Q: How can a nanobody bind a site where charged side chains lie among hydrophobic ones? The target is a DUF2283 domain-containing protein from a Candidatus Woesearchaeota archaeon.

Target sequence: MLNSMAKRISYDMENDILAVHKGFSSDERFKSNIDAGDFVLDISTKERVRGIEVMNASKFFKEFKIGREMLENIENADFNATIKPDSIIVSIVIKSRDLKEEMPVKIAVPLAVC

Starting nanobody: QVQLVESGGGLVQPGGSLRLSCAASGFTFSLYRMTWVRQAPGKGPEWIATITLVSYPLYADSTKGRFTISRDNAKNTLYLQMTSLKPEDTALYYCARGTVGPPNLENLKYRGPGTQVTVSS

The predicted pose of the binder on its target:
């Protein structure tokens, strides 16, 4: 199956969704997903975040000066994540034709504690 | 109204192959993860595979390496290619909309009626 897949990236202009999936290494597999409003995160058996989907992406990224045209011209994206007891902190980095340098964006994805 | 209709099931010999389809309507297909679930007689539902919005497949251990999930957003259709079929794959296979992980199968709200797959000689 997909043990060492290349990273997959898309920006869906019609539906305004940015998606990045880094796949799973051979020593981990899908464990669960977290659906948190405009974010969906895929968690591995090693408690790593391996995929993220950002809905309403242009509206969200506009607050970080990343416009819709930059998302439409995306060349690459990546992310790193830190799991905390009440949130997941995701750092998303966008590489676009319209940017001379990478633009890191940090997101706190709240975890439901009820 | 959300509708999901599965097809492609049937009787097949062990080692055989089948391709299941799920036609979706009543919602914007490309906005949702899509999932295959199966239920054998006398057993609870079993998650098989989910496909993400970037068409990244997620598989259960029981079917990894033998089944391939895919989607065609232009045709609003979800697929499951099954190979190396075994008698224990005999079940009703149905598709479902949403981000379904293994713990939440009992709460599937939007699913189809299923298509029967029977593997026997």
């Amino acid at each position: 199956m997909l043990n060492s897949m290349a990273k997959r990236i898309s920006y869906d202009m019609e539906n305004d969704i940015l998606a990045v999936h880094k796949g799973f290494s051979s020593d981990e597999r899908f464990k669960s997903n977290i659906d948190a409003g405009d974010f969906v995160l895929d968690i591995s058996t090693k408690e790593r975040v391996r995929g993220i989907e950002v809905m309403n992406a242009s509206k969200f990224f506009k607050e970080f000066k990343i416009g819709r045209e930059m998302l439409e011209n995306i060349e690459n994206a990546d992310f790193n994540a830190t799991i905390k007891p009440d949130s997941i902190i995701v750092s998303i980095v966008i590489k676009s034709r319209d940017l001379k340098e990478e633009m890191p964006v940090k997101i706190a994805v709240p975890l439901a504690v009820c | 109204q959300v509708q999901l209709v599965e097809s492609g099931g049937g009787l097949v010999q062990p080692g055989g192959s089948l391709r299941l389809s799920c036609a979706a309507s009543g919602f914007t297909f490309s906005l949702y993860r899509m999932t295959w679930v199966r239920q054998a007689p006398g057993k609870g539902p079993e998650w098989i595979a989910t496909i993400t919005l970037v068409s990244y497949p997620l598989y259960a251990d029981s079917t990894k390496g033998r089944f391939t999930i895919s989607r065609d957003n232009a045709k609003n259709t979800l697929y499951l290619q099954m190979t190396s079929l075994k008698p224990e794959d005999t079940a009703l296979y149905y598709c479902a909309r949403g981000t379904v992980g293994p713990p939440n199968l009992e709460n599937l709200k939007y699913r189809g009626p299923g298509t029967q797959v029977t593997v026997s000689s």

A: It has to cover nonpolar surface while giving partners to the polar groups it shields from water. The target's strands present Asp42 and Glu53 along with Ile17 and Ala19, and a loop adds Phe24 and Phe30. All structures and outcomes here are computed predictions, untested by experiment. Numbering is sequential along each chain, not by an antibody scheme.

Q: With the starting nanobody as the running best, what does Leu31His/Tyr56Leu do?

A: It scores below the start. In CDR1, Leu31 rests against target Asn15 and Ile17. In CDR2, Tyr56 meets target Met5, Arg8, His21, Gly23 and Phe24, and hydrogen-bonds to the Phe24 backbone. The variant has no reliable pose, and neither substitution can be blamed alone.

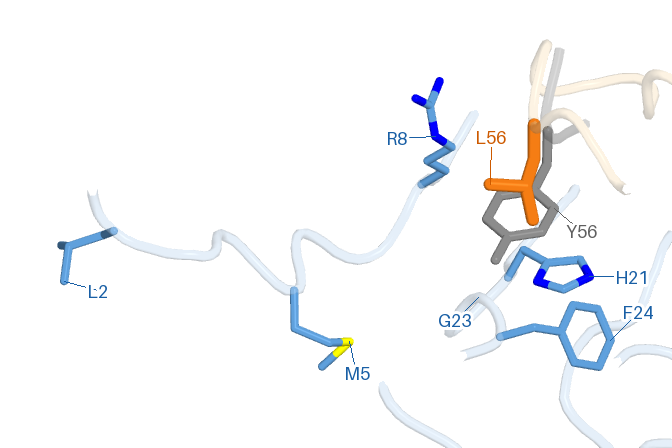
Tyr56Leu, with the old side chain gray, the new orange, and target residues including Met5, His21 and Phe24 blue. Throughout, dashed lines are the polar contacts of just the one model drawn; only those that persist from model to model count as bonds in the text.

Q: What about Thr52Lys/Pro57Met, in CDR2?

A: The pair is predicted to impair binding greatly. Thr52 only grazes target His21, Asp42 and Glu53, as Pro57 does target Arg8. New contacts are uncertain, but lysine may be too long, or losing proline may loosen the loop.

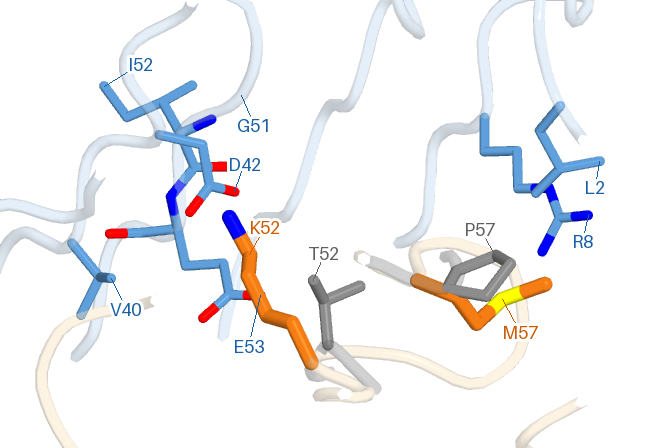
Thr52Lys/Pro57Met overlaid on the earlier pose, near target Arg8, Asp42 and Glu53.

Q: And Val54Met, in the same loop?

A: Predicted binding is reduced. Valine sits against target Arg8 and Ala19. Methionine cannot be placed with confidence, though its length may be awkward so close to the strands.

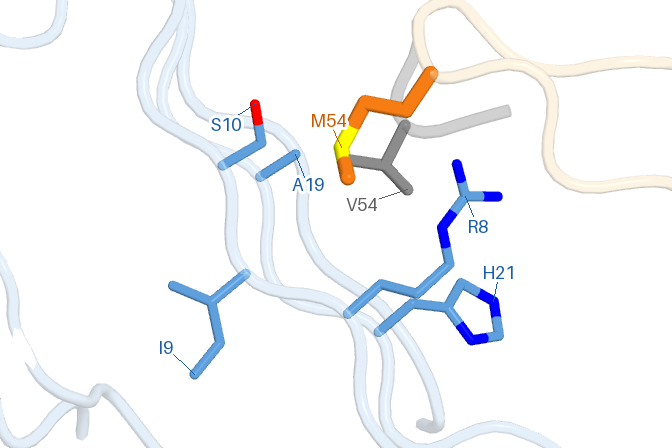
Val54Met with target Arg8, Ala19 and His21.

Q: How does Arg33His/Leu58Phe fare?

A: It is far inferior by the score. Arg33, in CDR1, forms salt bridges with target Asp42 and Glu53, while Leu58, in CDR2, leans on target Phe24 and Phe30. A shorter, mostly neutral histidine probably cannot keep those bridges, but the pose is unresolved and the two effects are inseparable.

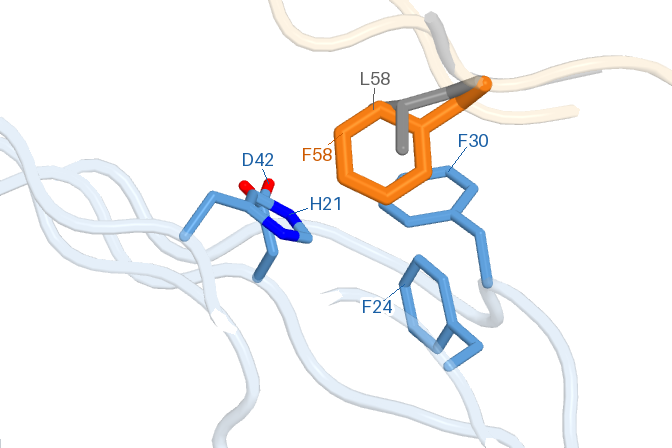
Leu58Phe overlaid on the earlier pose, near target Phe24 and Phe30.

Q: What does Ser30Gln do in CDR1?

A: It is expected to hurt. Serine hydrogen-bonds to target Asn15. Glutamine can also form hydrogen bonds, so its reach may be the problem, although no dependable structure shows this.

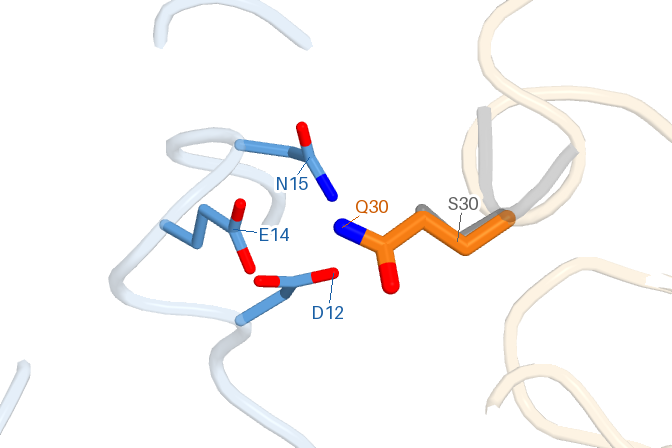
Ser30Gln overlaid on the earlier pose, near target Asp12, Glu14 and Asn15.

Q: And Tyr56Asp?

A: It scores far below the running best, with no settled pose. Aspartate could in principle pair with target Arg8, but that apparently cannot replace tyrosine's broad packing and its bond to the target backbone.

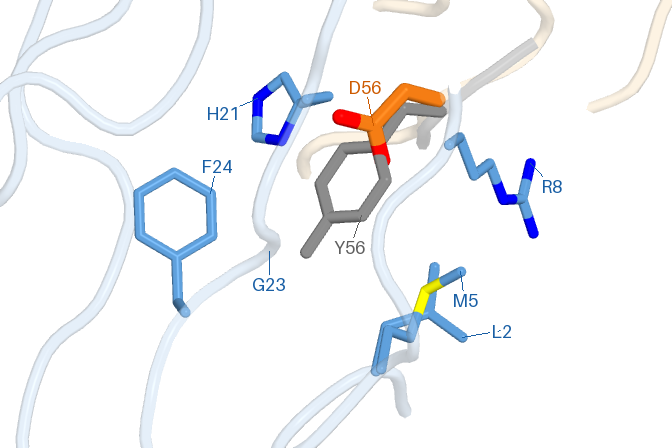
Tyr56Asp overlaid on the earlier pose, near target Arg8, His21 and Phe24.

Q: What happens with Leu53Asn, in CDR2?

A: It is predicted to impair binding. Leucine lies against target Ile17 and Glu53, with a backbone hydrogen bond to the latter. Asparagine's placement is unknown, but being similar in size and polar, it probably covers Ile17 less favorably.

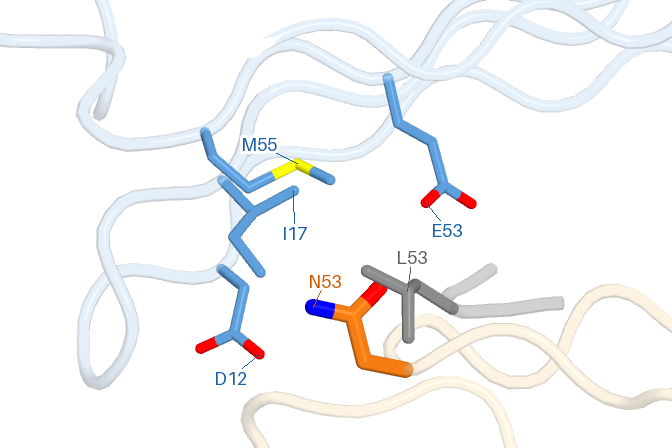
Leu53Asn with target Ile17, Glu53 and Met55.

Q: How about Leu58Ser?

A: Predicted binding is sharply reduced. No trustworthy pose emerges, but serine seems too small and polar to replace leucine against the rings of target Phe24 and Phe30.

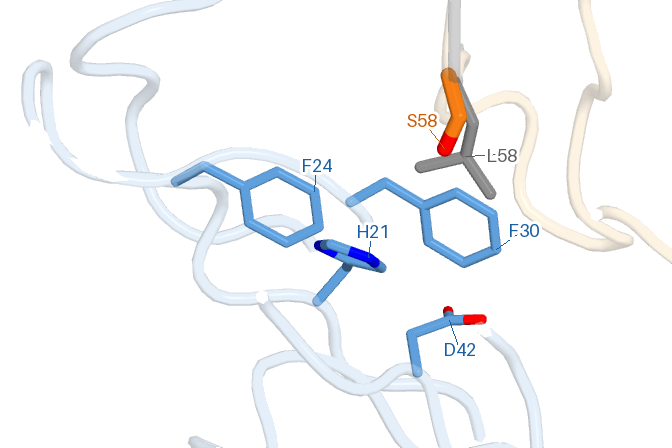
Leu58Ser overlaid on the earlier pose, near target Phe24 and Phe30.

Q: And Tyr56Ser?

A: It is expected to hurt badly, and its contacts are unresolved. Serine keeps a hydroxyl without the ring that positions it. Together with the aspartate result, this suggests that tyrosine's surface and reach matter.

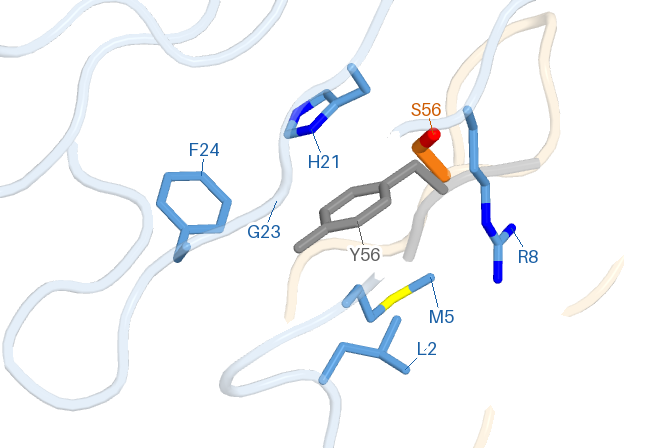
Tyr56Ser overlaid on the earlier pose, near target Met5, Arg8 and His21.

Q: What does Val100Ile do in CDR3?

A: It is inferior by the score. Valine only brushes target Asn33, and the larger isoleucine has no reliable placement, so the contacts do not explain the loss.

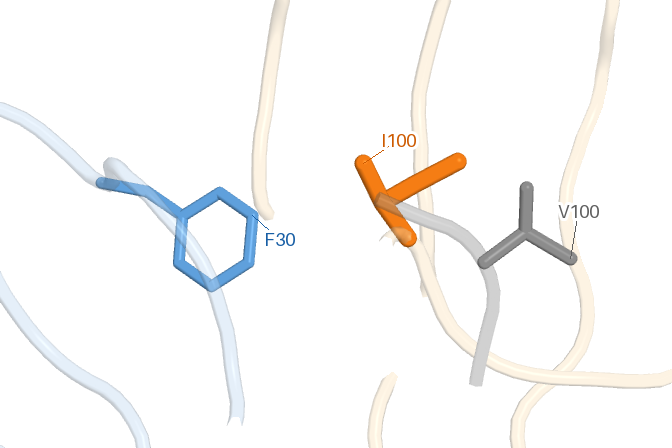
Val100Ile with target Phe30.

Q: And Val100Thr?

A: It also scores below the running best. Threonine keeps valine's branched shape and introduces a hydroxyl, but no credible pose shows it engaging target Asn33. The cause remains unclear.

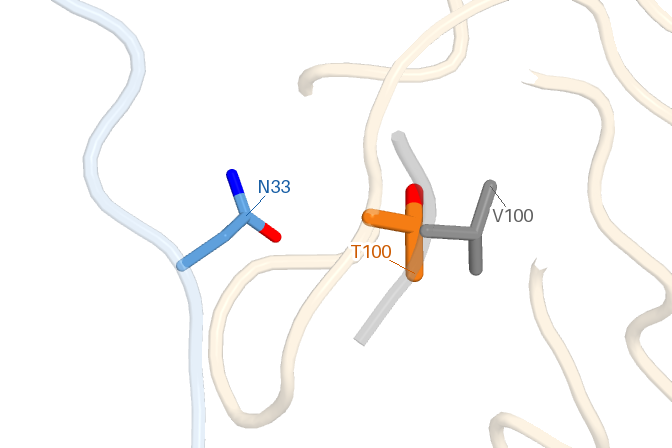
Val100Thr with target Asn33.

Q: How does Arg33Pro fare?

A: It is predicted to impair binding severely. Although the new geometry is uncertain, proline cannot form salt bridges with target Asp42 and Glu53, and it may also distort the nanobody's backbone.

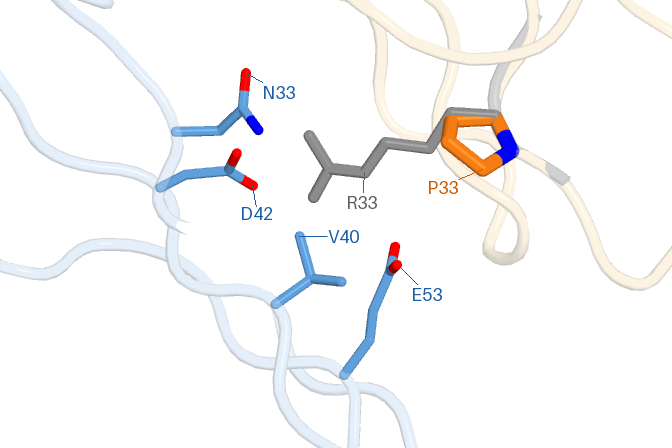
Arg33Pro overlaid on the earlier pose, near target Asp42 and Glu53.

Q: What about Arg33Phe/Tyr59Leu?

A: This variant scores far below the running best and cannot be positioned reliably. Phenylalanine offers the target's acids no charge, while Tyr59, in CDR2, has no consistent target contact to lose. Arginine's loss is the likelier cause, though Tyr59Leu may contribute.

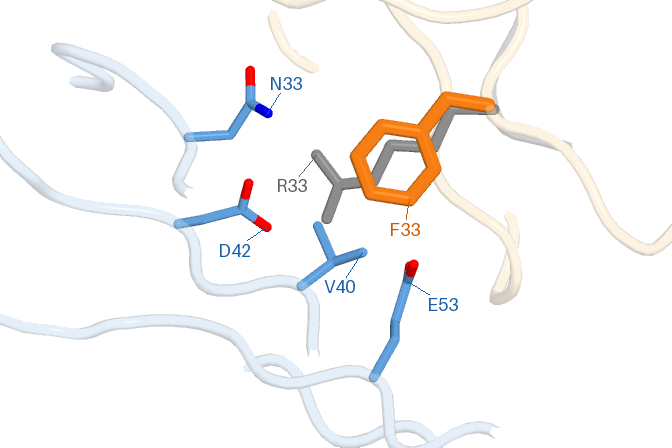
Arg33Phe overlaid on the earlier pose, near target Val40, Asp42 and Glu53.

Q: And Ser30Tyr/Tyr59Val?

A: Predicted binding is reduced, so the start remains the running best. A bulky ring may disrupt serine's bond to target Asn15, but there is no firm pose, and an indirect effect of Tyr59Val is possible.

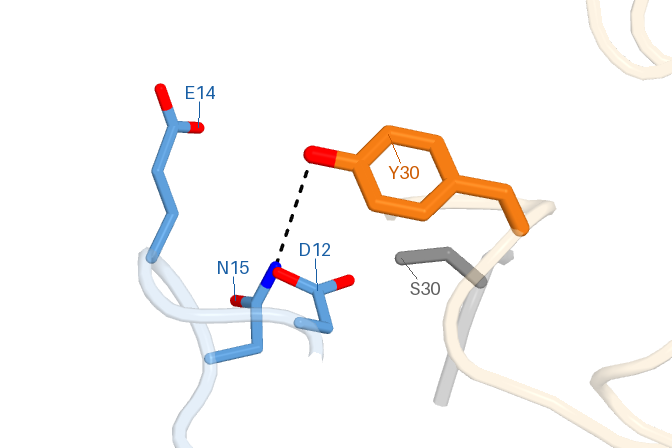
Ser30Tyr with target Asp12, Glu14 and Asn15.

Q: What happens with Val54Thr?

A: It is superior by the score and becomes the running best. Valine packs against target Arg8 and Ala19. Threonine keeps the Ala19 contact, adds target Ile17, hydrogen-bonds to target Glu53 and makes backbone hydrogen bonds to Arg8 and Glu53. Unlike methionine, it plausibly preserves the compact fit while giving an acid a partner.

Nearby, binder Thr52 gains a hydrogen bond to target Glu53, and binder Leu53 reaches target Met55. In exchange, binder Leu31 loses its packing with target Ile17, and binder Tyr56 with target Gly23 and Phe24.

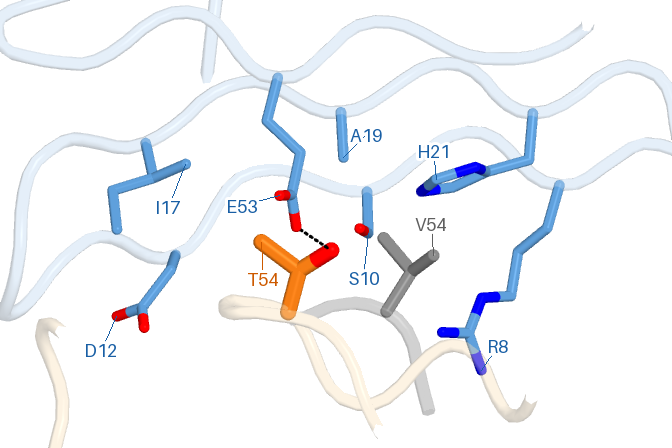
Val54Thr with target Arg8, Ile17, Ala19 and Glu53.

Q: On that background, what does Leu58Tyr/Thr99Asn do?

A: Predicted binding is improved, and both substitutions are carried forward. Tyr58 keeps leucine's contacts with target Phe24 and Phe30, adds target Met5 and Asp42, and hydrogen-bonds to that aspartate. A ring tipped with a hydroxyl seems suited to aromatics beside an acid. In CDR3, Thr99 only skims target Asn33 on this background, whereas Asn99 packs against it and forms a hydrogen bond. Either substitution, or both, could supply the gain.

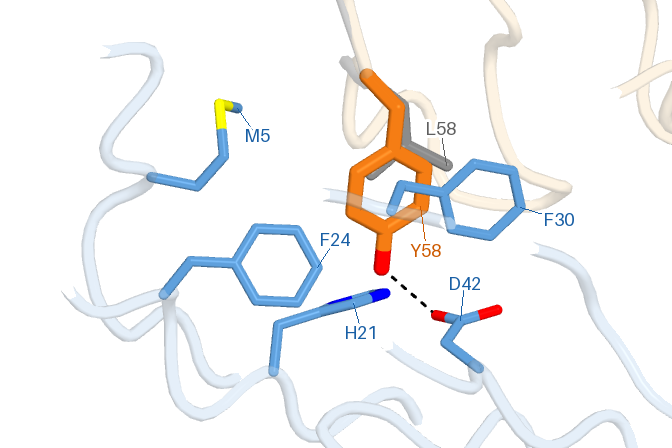
Leu58Tyr with target Met5, Phe24, Phe30 and Asp42.

Q: And Pro103Ala, in CDR3?

A: It is expected to help, and it joins the running best. Proline has no lasting target contact, but alanine rests against target Lys31 and forms a backbone-to-backbone hydrogen bond with it. Removing proline's ring frees an amide NH and relaxes the backbone, either of which may allow this pairing.

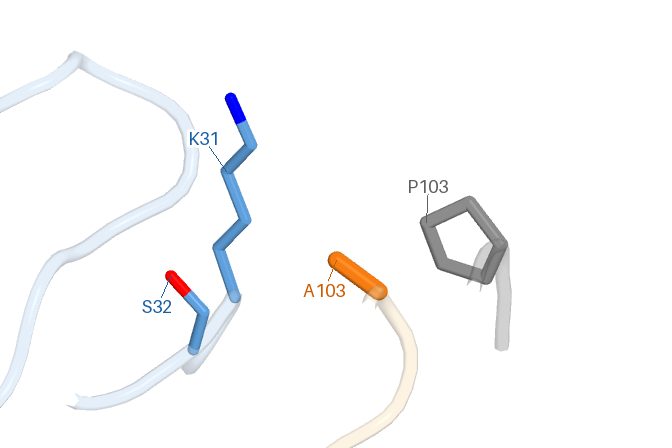
Pro103Ala with target Lys31 and Ser32.

Q: Which design is best overall?

A: The one carrying Val54Thr/Leu58Tyr/Thr99Asn/Pro103Ala, which scores far above the start and has a confidently predicted interface.

Its sequence: QVQLVESGGGLVQPGGSLRLSCAASGFTFSLYRMTWVRQAPGKGPEWIATITLTSYPYYADSTKGRFTISRDNAKNTLYLQMTSLKPEDTALYYCARGNVGPANLENLKYRGPGTQVTVSS

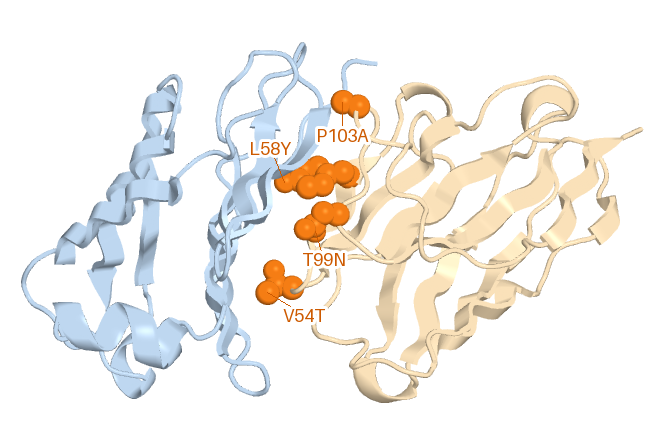
The whole final complex, target pale blue and binder pale orange, with side chains that differ from the start as orange spheres.

Q: What does this target want from a binder?

A: The predictions favor partners for target Asp42 and Glu53: a long, positive Arg33, supported by hydroxyls on binder Thr52, Thr54 and Tyr58. Around these, they favor hydrophobic Leu53 over target Ile17 and Met55, and aromatic rings at binder positions 56 and 58. In the framework, Trp47 covers target Phe30 and Asp61 pairs with target Arg29, though no variant tests either.

In CDR3, they favor Ala103, whose backbone pairs with target Lys31, and accommodate polar Asn99, which in the final model touches target Asn33 but hydrogen-bonds to target Asp35. They argue against removing the binder's charge at 33, placing small polar residues at 56 or 58, making 53 polar, or lengthening the side chains at 30 and 54. Valine is also preferred to isoleucine or threonine at 100, for reasons the contacts leave open.